# Fitting a minibinder to a YbgC/FadM thioesterase

The target was a YbgC/FadM family acyl-CoA thioesterase from Gammaproteobacteria, possibly a single domain of the full protein. Its site combined a helical face bearing aromatic and charged side chains with the edge of a neighboring β-sheet. Every structure and outcome below was predicted from a modeled interface, not measured.

Target sequence: MQGIVYYANYLKYLERARTEYFRFAGFEQGELIEKQGIAFAVRAIKVDYLKPAKFNDELLVITKVAEVKGASLIFHQTIVRAHSKHEIINKAVIKVACLDAQSMKVKAIPTLMIEQLT

Starting binder, 82 residues: MRYREQIERLLRDPEAREVVRRHLRAIENYQVDGERLRVVELRYDRRRGLLVVVFESEDGRRRVVIQIGAGEIFLLRFRLER

In silico complex, binder last:
Amino acid sequence: MQGIVYYANYLKYLERARTEYFRFAGFEQGELIEKQGIAFAVRAIKVDYLKPAKFNDELLVITKVAEVKGASLIFHQTIVRAHSKHEIINKAVIKVACLDAQSMKVKAIPTLMIEQLT
Amino acid sequence: MRYREQIERLLRDPEAREVVRRHLRAIENYQVDGERLRVVELRYDRRRGLLVVVFESEDGRRRVVIQIGAGEIFLLRFRLER
């Protein structure tokens, strides 16, 4: 099994892509906490491991906000091997909740933020 | 072509304009681990409907490719290394 990615590492790739999704939309977690008093936390992850990735593969993580439910975002993420077929390696559904950074209670996502994320 | 000229060209392109305008601030302020990365390539891939942005660190050792479509699909592309 040499050259095959350990399955837990796929969660890291998925997390990195969500972090970049937020950053590219203009939202970094430290600034959200400090300036807006909110944080985002993962509440649920479902991952289907369909095919193994191998070292030296070029991977593409496709990230989409599939649904917004007031205080939560549902991400659909897919990892594909970046070649002509775009072979699917991994599919994930991830629920992220918006929280008050101090109390850690659920808080509605600001409307202007929803517009930038969708 | 210079970065500024490419931005202005893309803002006049009806296919690219919305995705460029929506993400321009993030492109110009992109950073990783507190290090701002500079844009070394910016283009619109008409066949795929994607804005393609390539960022590099000042020392050239860190490279990030981001591809963004108008339909809220966000792509992050990298080579898997040990």
């Amino acid at each position: 099994m040499q050259g095959i990615v350990y399955y837990a590492n796929y969660l890291k790739y998925l997390e990195r892509a969500r972090t970049e999704y937020f950053r590219f939309a203009g939202f970094e977690q430290g600034e959200l906490i400090e300036k807006q008093g909110i944080a985002f936390a993962v509440r649920a992850i479902k991952v289907d491991y369909l095919k193994p990735a191998k070292f030296n593969d070029e991977l593409l993580v496709i990230t989409k906000v599939a649904e917004v439910k007031g205080a939560s975002l549902i991400f659909h993420q897919t990892i594909v091997r970046a070649h002509s077929k775009h072979e699917i390696i991994n599919k994930a559904v991830i629920k992220v909740a918006c929280l008050d950074a101090q109390s850690m209670k659920v808080k509605a996502i600001p409307t202007l933020m929803i517009e930038q994320l969708t | 072509m210079r970065y500024r000229e490419q931005i202005e060209r893309l803002l006049r392109d009806p296919e690219a304009r919305e995705v460029v305008r929506r993400h321009l601030r993030a492109i110009e302020n992109y950073q990783v681990d507190g290090e701002r990365l500079r844009v070394v390539e910016l283009r619109y891939d008409r066949r795929r409907g994607l804005l393609v942005v390539v960022f590099e660190s000042e020392d050239g050792r860190r490279r990030v490719v981001i591809q963004i479509g108008a339909g809220e699909i966000f792509l992050l592309r990298f080579r898997l290394e040990r």

At the start, the binder's second helix and central strands surrounded target F24, while its fourth strand paired with the target's sheet edge. Each round made one or more swaps in the best design so far. Residues belong to the binder unless marked as the target's.

## Round 1: Y30R

Y30, in the loop after the second helix, lay against target E20 and F24 and hydrogen-bonded to the glutamate. Arginine here was predicted to be very harmful, and was dropped. No reliable binding mode remained, suggesting that a charge complementary to target E20 could not replace the aromatic ring.

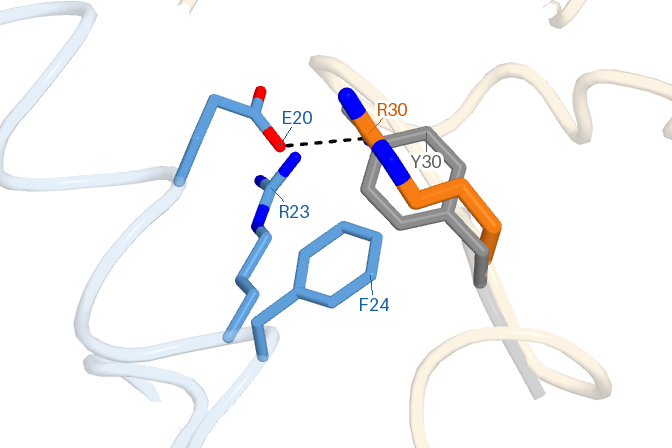
Y30R near target E20, R23 and F24, with the old side chain gray, the new one orange and target residues blue. In every panel, a dashed line is a polar contact in that particular model; the discussion ignores those that don't recur across predictions.

## Round 2: H23S + R77K

H23 in the second helix rested on target F24. R77 in the fourth strand touched target L60 and formed a salt bridge with target E58. The pair was computed to be favorable and was kept.

S23 still met target F24 and added a hydrogen bond to its backbone, while K77 preserved the arginine's contacts. Elsewhere, R25 gained a salt bridge to target E31 and Y30 lost its hydrogen bond. The small serine may have let the helix settle better, though neither swap was tested alone.

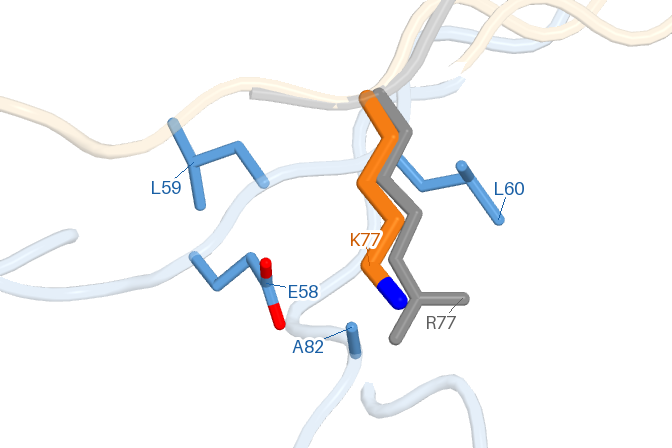
R77K beside target E58, L59, L60 and A82.

## Round 3: I73L

I73, in the fourth strand, only grazed target I62 and T63. Leucine made the design more likely to bind, by the model, and was carried forward.

The binder shifted and L73 settled against target I62, perhaps because moving the side chain's branch outward improved the fit. Y30 regained its hydrogen bond as S23 lost its own.

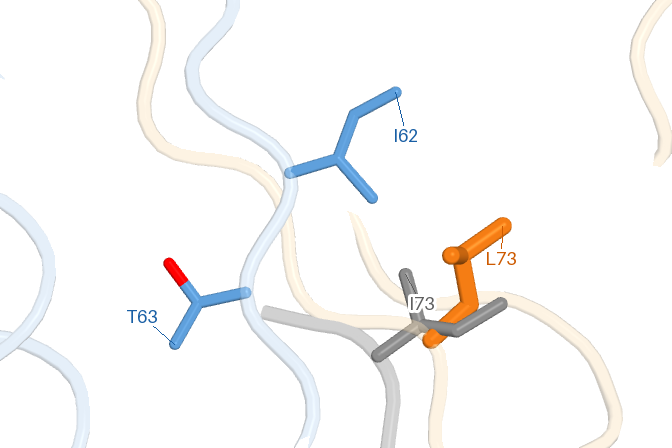
I73L with target I62 and T63.

## Round 4: I27Q

I27 in the second helix formed part of the nonpolar wall around target F24. Glutamine was computed to be strongly unfavorable, so isoleucine stayed. The variant could not be placed with confidence, probably because an amide is costly to bury against a phenyl ring.

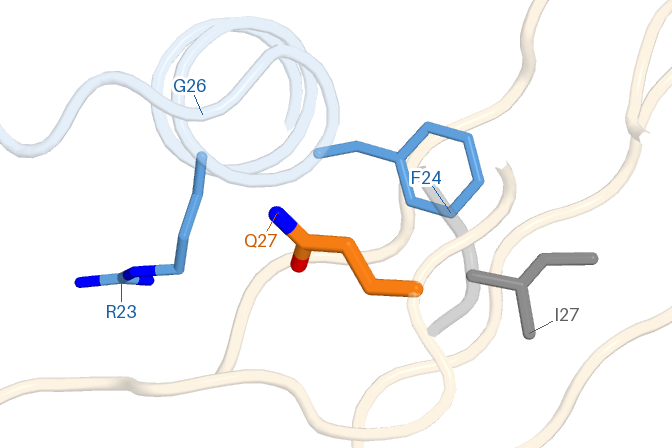
I27Q laid onto the earlier pose, near target R23, F24 and G26.

## Round 5: G71S

G71, in the loop before the fourth strand, brushed target K64. Serine was predicted to be harmless but no improvement, and was not adopted. It found no lasting partner, and changes elsewhere may have offset each other: S23 recovered its hydrogen bond while that of Y30 disappeared.

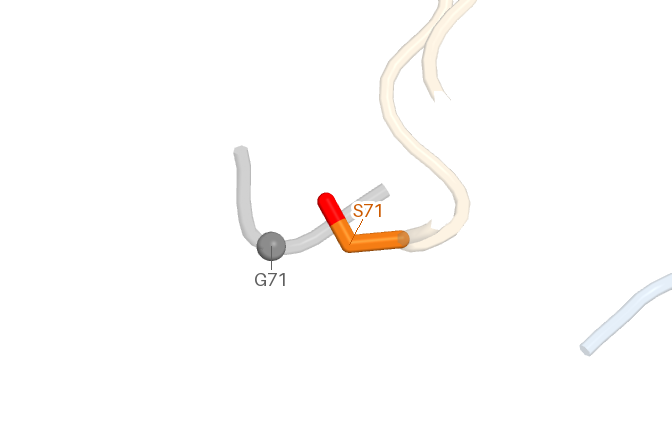
G71S, with no target residue close enough to draw.

## Round 6: F74I + L75P

In the fourth strand, F74 nestled among target E20, Y21 and F24 and paired its backbone with target T63. L75 covered target L60 and I62. By the model, the double swap was far less likely to bind, and it was discarded.

No dependable complex emerged. Proline lacks a backbone NH and fits poorly in a strand, while isoleucine has less reach than phenylalanine, so either could have been responsible.

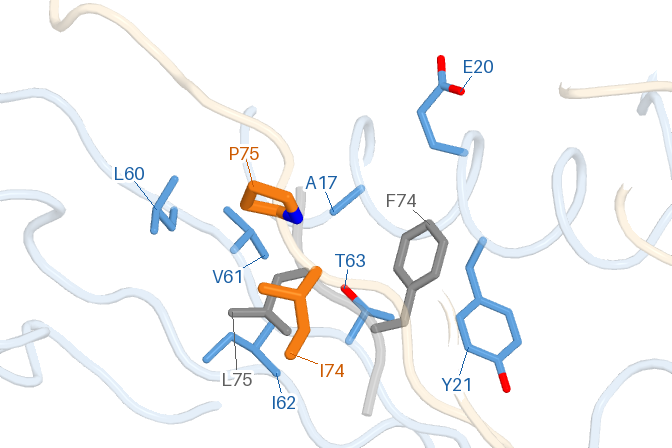
F74I + L75P among target E20, Y21, L60, I62 and T63.

## Round 7: A26I + E81N

A26 in the second helix sat against target F24, while E81 near the C-terminus skimmed target F55. These swaps were predicted to be very harmful and were left behind. The binder had no convincing placement. Crowding by isoleucine seemed a likelier cause than the peripheral asparagine, but the effects were not separated.

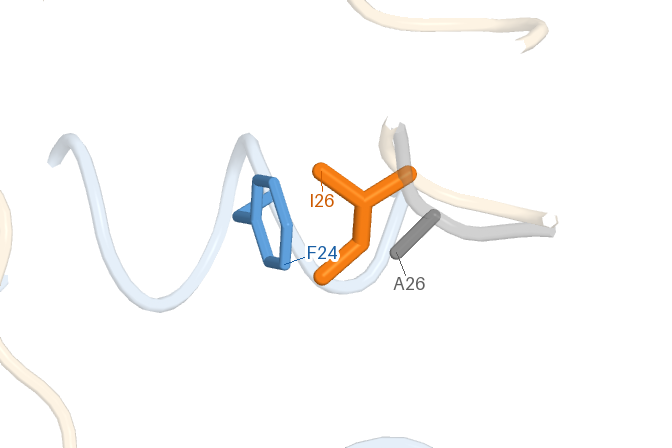
A26I laid onto the earlier pose beside target F24.

## Round 8: L76P

L76, midway along the fourth strand, reached target R16, A17 and E20 and shared backbone hydrogen bonding with target V61. Proline was computed to be highly unfavorable, and leucine remained. The model found no trustworthy arrangement, plausibly because proline removed both the NH used in strand pairing and the side chain's reach to the target helix.

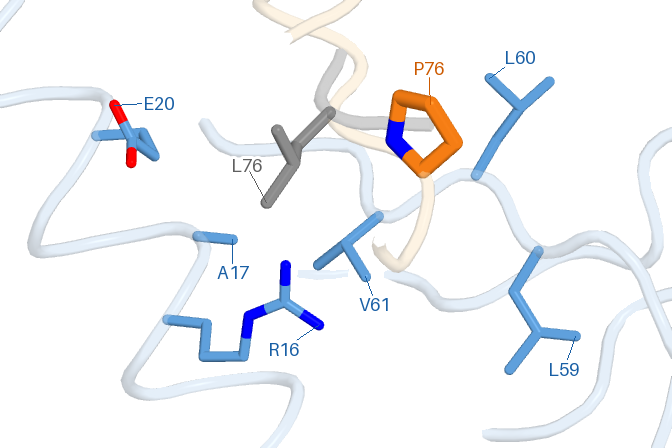
L76P laid onto the earlier pose, near target R16, A17, E20 and V61.

## Round 9: Y30L + R82V

Y30 now hydrogen-bonded to target E20 and leaned on target R23 and F24, while the terminal R82 hardly met target F55. The modeled variant was much less likely to bind and was set aside.

Its position on the target was uncertain. Together with round 1, this suggested that neither charge nor aliphatic bulk could stand in for tyrosine, although R82V may have contributed.

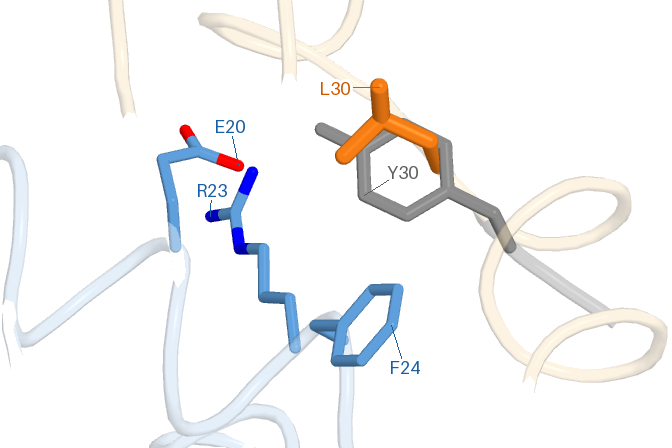
Y30L with target E20, R23 and F24.

## Round 10: A26F

A26 offered just a methyl group to target F24. A phenylalanine there was predicted to be very harmful and was not kept.

The new ring touched target R23 and F24, but I27 and Y30 both lost contact with target F24. It apparently displaced its neighbors, which fit the crowding proposed for A26I.

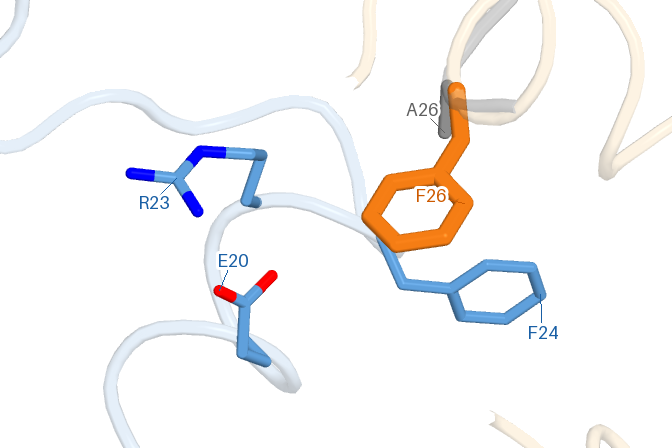
A26F near target E20, R23 and F24, with the old binder laid onto the new pose.

## Round 11: A70R

A70, in the loop before the fourth strand, had no consistent target contact. Arginine was predicted to be helpful, giving a new best design so far.

R70 only grazed T118, the target's last residue. R22 gained contacts with target A25 and Q116, and the S23 hydrogen bond returned as that of Y30 lapsed. Attraction to the target's terminal carboxylate was conceivable, but the arginine's own contacts did not explain the gain.

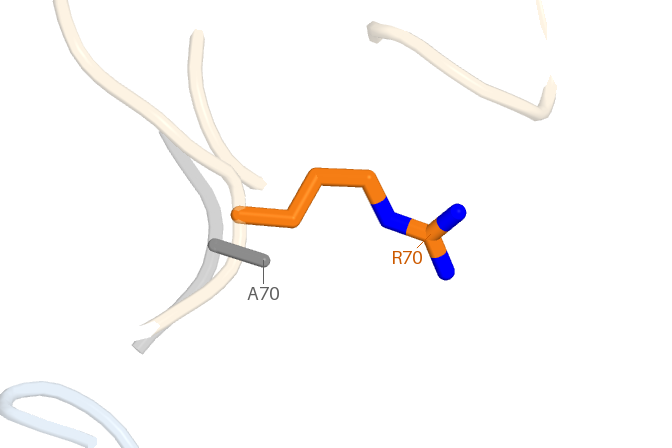
A70R, with the old binder laid onto the new pose and no target residue near enough to draw.

## Round 12: K77F + R79V

In the fourth strand, K77 lay over target E58, L60 and A82, and R79 touched target N56. Replacing both was computed to be favorable, and the pair was carried forward.

The strand slipped one residue in register. F77 took the former place of F78, against target Y13 and L59, with a backbone hydrogen bond to the latter. V79 met target F55 and L59 and bonded to the backbone of target N56 and D57. L73 replaced F74 among target E20, Y21 and F24, while G71 extended the pairing to target V65.

Because side chains alternate sides along a strand, the slip exchanged its faces. The new nonpolar residues probably suited sites that would have been costly for lysine and arginine, though neither swap could be credited alone.

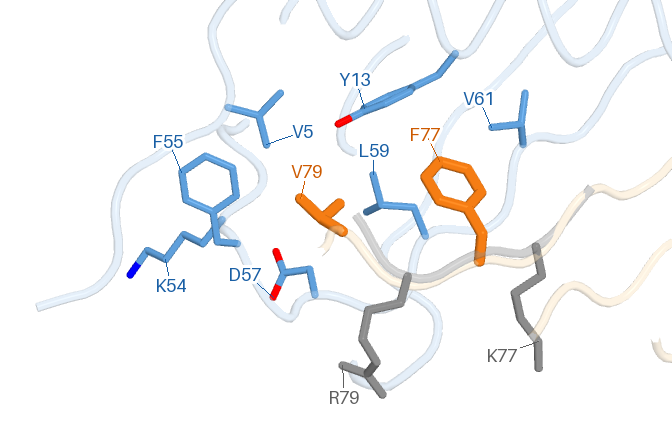
K77F + R79V near target Y13, F55, D57 and L59, with the old binder laid onto the new pose.

## Round 13: R70E + L76I

R70 lightly touched target T118, and L76 in the shifted strand lay on target E58 and L60. The model made this variant far less likely to bind, and it was dropped.

The binder docked differently, with I76 on target Y13 and E70 lacking a steady partner. Charge reversal, altered branching or both may have upset the earlier arrangement.

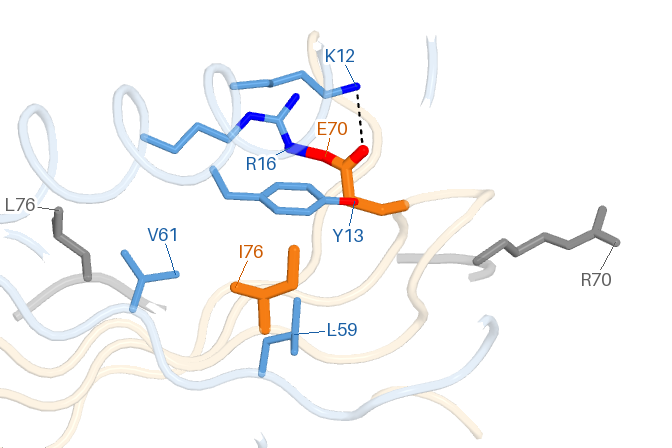
R70E + L76I with target Y13, R16, L59 and V61, the old binder laid onto the new pose.

## Round 14: R70L

Here R70, with its faint contact to target T118, was changed alone. Leucine was computed to be strongly unfavorable, so arginine stayed. L70 made no lasting contact, and the binding mode changed. Bulk alone seemed insufficient, pointing to a possible role for positive charge that the contacts did not reveal.

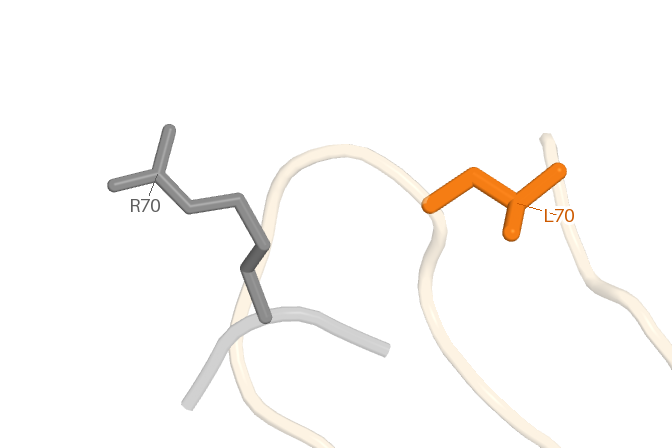
R70L, with the old binder laid onto the new pose and no target residue within drawing range.

## Round 15: I68V + F74E

I68 in the third strand bordered target F24, and F74 now covered target L60 and I62. The combination was predicted to be harmless, without a gain, and was not retained.

V68 still reached target F24, while E74 touched only target I62. Position 74 had probably become tolerant once L73 took over its place against the target helix.

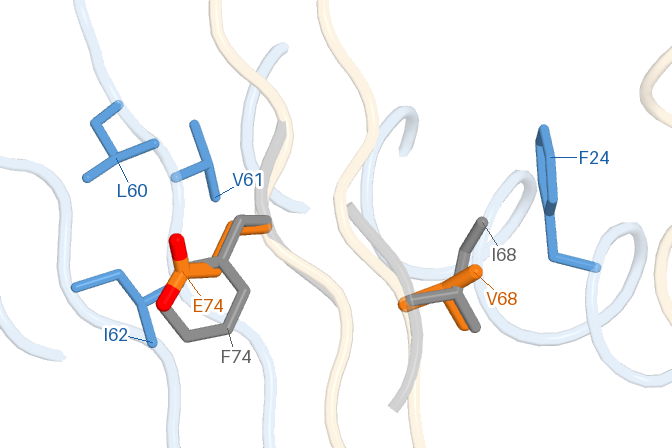
I68V + F74E with target F24, L60, V61 and I62.

## Round 16: E72V + E81P

E72 in the fourth strand skirted target Y21, T63 and K64, and E81 in the tail rested on target F55. By the model, binding was about as likely as before, so the best design so far stood. V72 lay against target K64 and P81 kept the contact with target F55, suggesting that neither acidic group was essential.

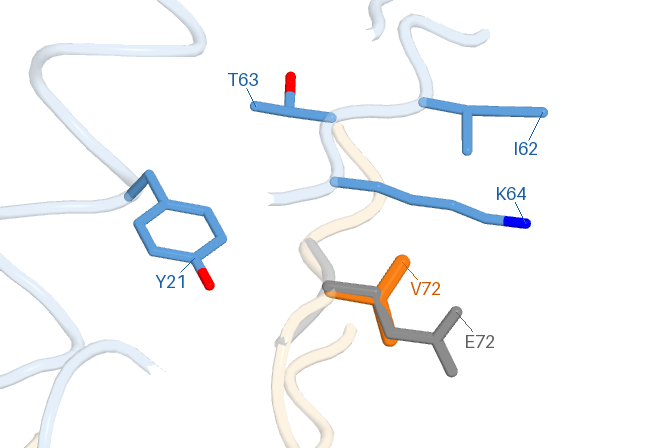
E72V near target Y21, I62, T63 and K64.

## Round 17: E81P

E81, against target F55, was next swapped by itself. The change was computed to be neutral and was not adopted. P81 preserved the contact. Unlike the prolines at 75 and 76, it lay beyond the paired strand, where a restricted backbone presumably cost little.

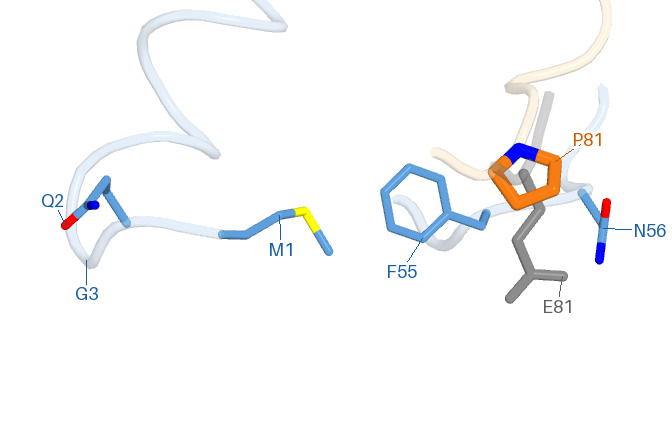
E81P beside target F55 and N56 and the target's M1, Q2 and G3.

## Round 18: N29W + R70Y

N29 at the end of the second helix made glancing contact with target R23, as R70 did with target T118. The aromatic pair was predicted to be very harmful and was discarded.

Neither ring found a steady partner, and the binder sat differently. Losing arginine may have been enough, as in round 14, but a cost from tryptophan could not be excluded.

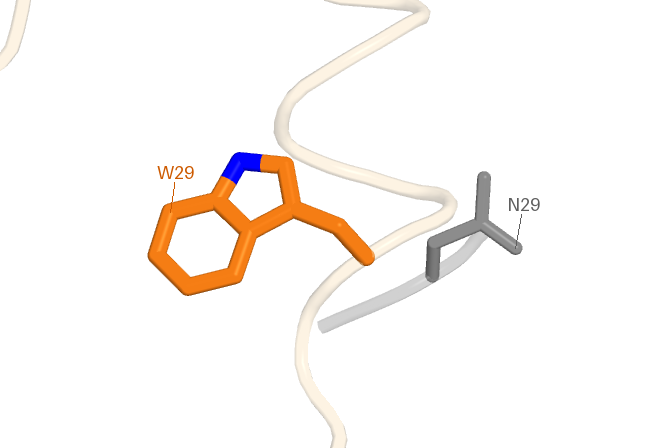
N29W, with the old binder laid onto the new pose and no target residue close enough to show.

## The final design

The best design overall came from round 12 and carried H23S + A70R + I73L + R77F + R79V relative to the start. By the model, it was far more likely to bind than the starting binder.

Final sequence: MRYREQIERLLRDPEAREVVRRSLRAIENYQVDGERLRVVELRYDRRRGLLVVVFESEDGRRRVVIQIGRGELFLLFFVLER

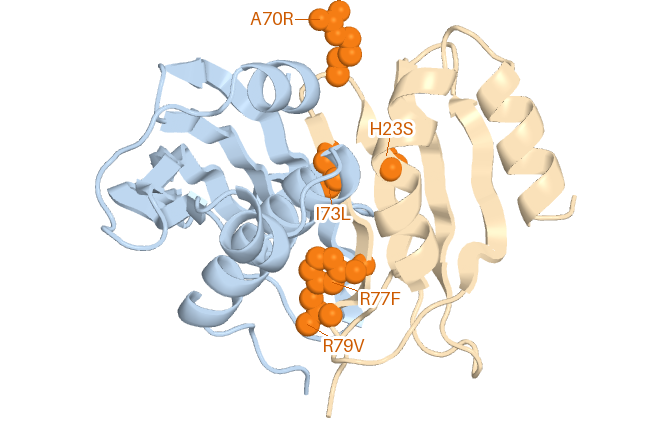
The whole final complex, with the target pale blue, the binder pale orange and side chains that differ from the start as orange spheres.

## What this target wants from a binder

The predictions favored a snug enclosure for target F24: small residues at 23 and 26, nonpolar side chains at 27, 55, 66 and 68, and tyrosine at 30. Polar contacts lined its rim in the final model, from S23 to the backbone of target F24, Y30 to target R16 and E20, and R25 to target E31.

They also favored an unbroken strand paired along the target from N56 to V65, with hydrophobic L73, L75, F77 and V79 on one face, covering a path from target F24 and Y21 past target A17 and Y13 to target F55. Arginine was preferred at 70, for reasons the contacts left unclear.

Variants with bulk at 26, glutamine at 27, proline within the strand, or a replacement for Y30 or R70 were strongly disfavored, although some of that evidence came from paired swaps. In the final register, the model tolerated the changes tried at 68, 72, 74 and 81.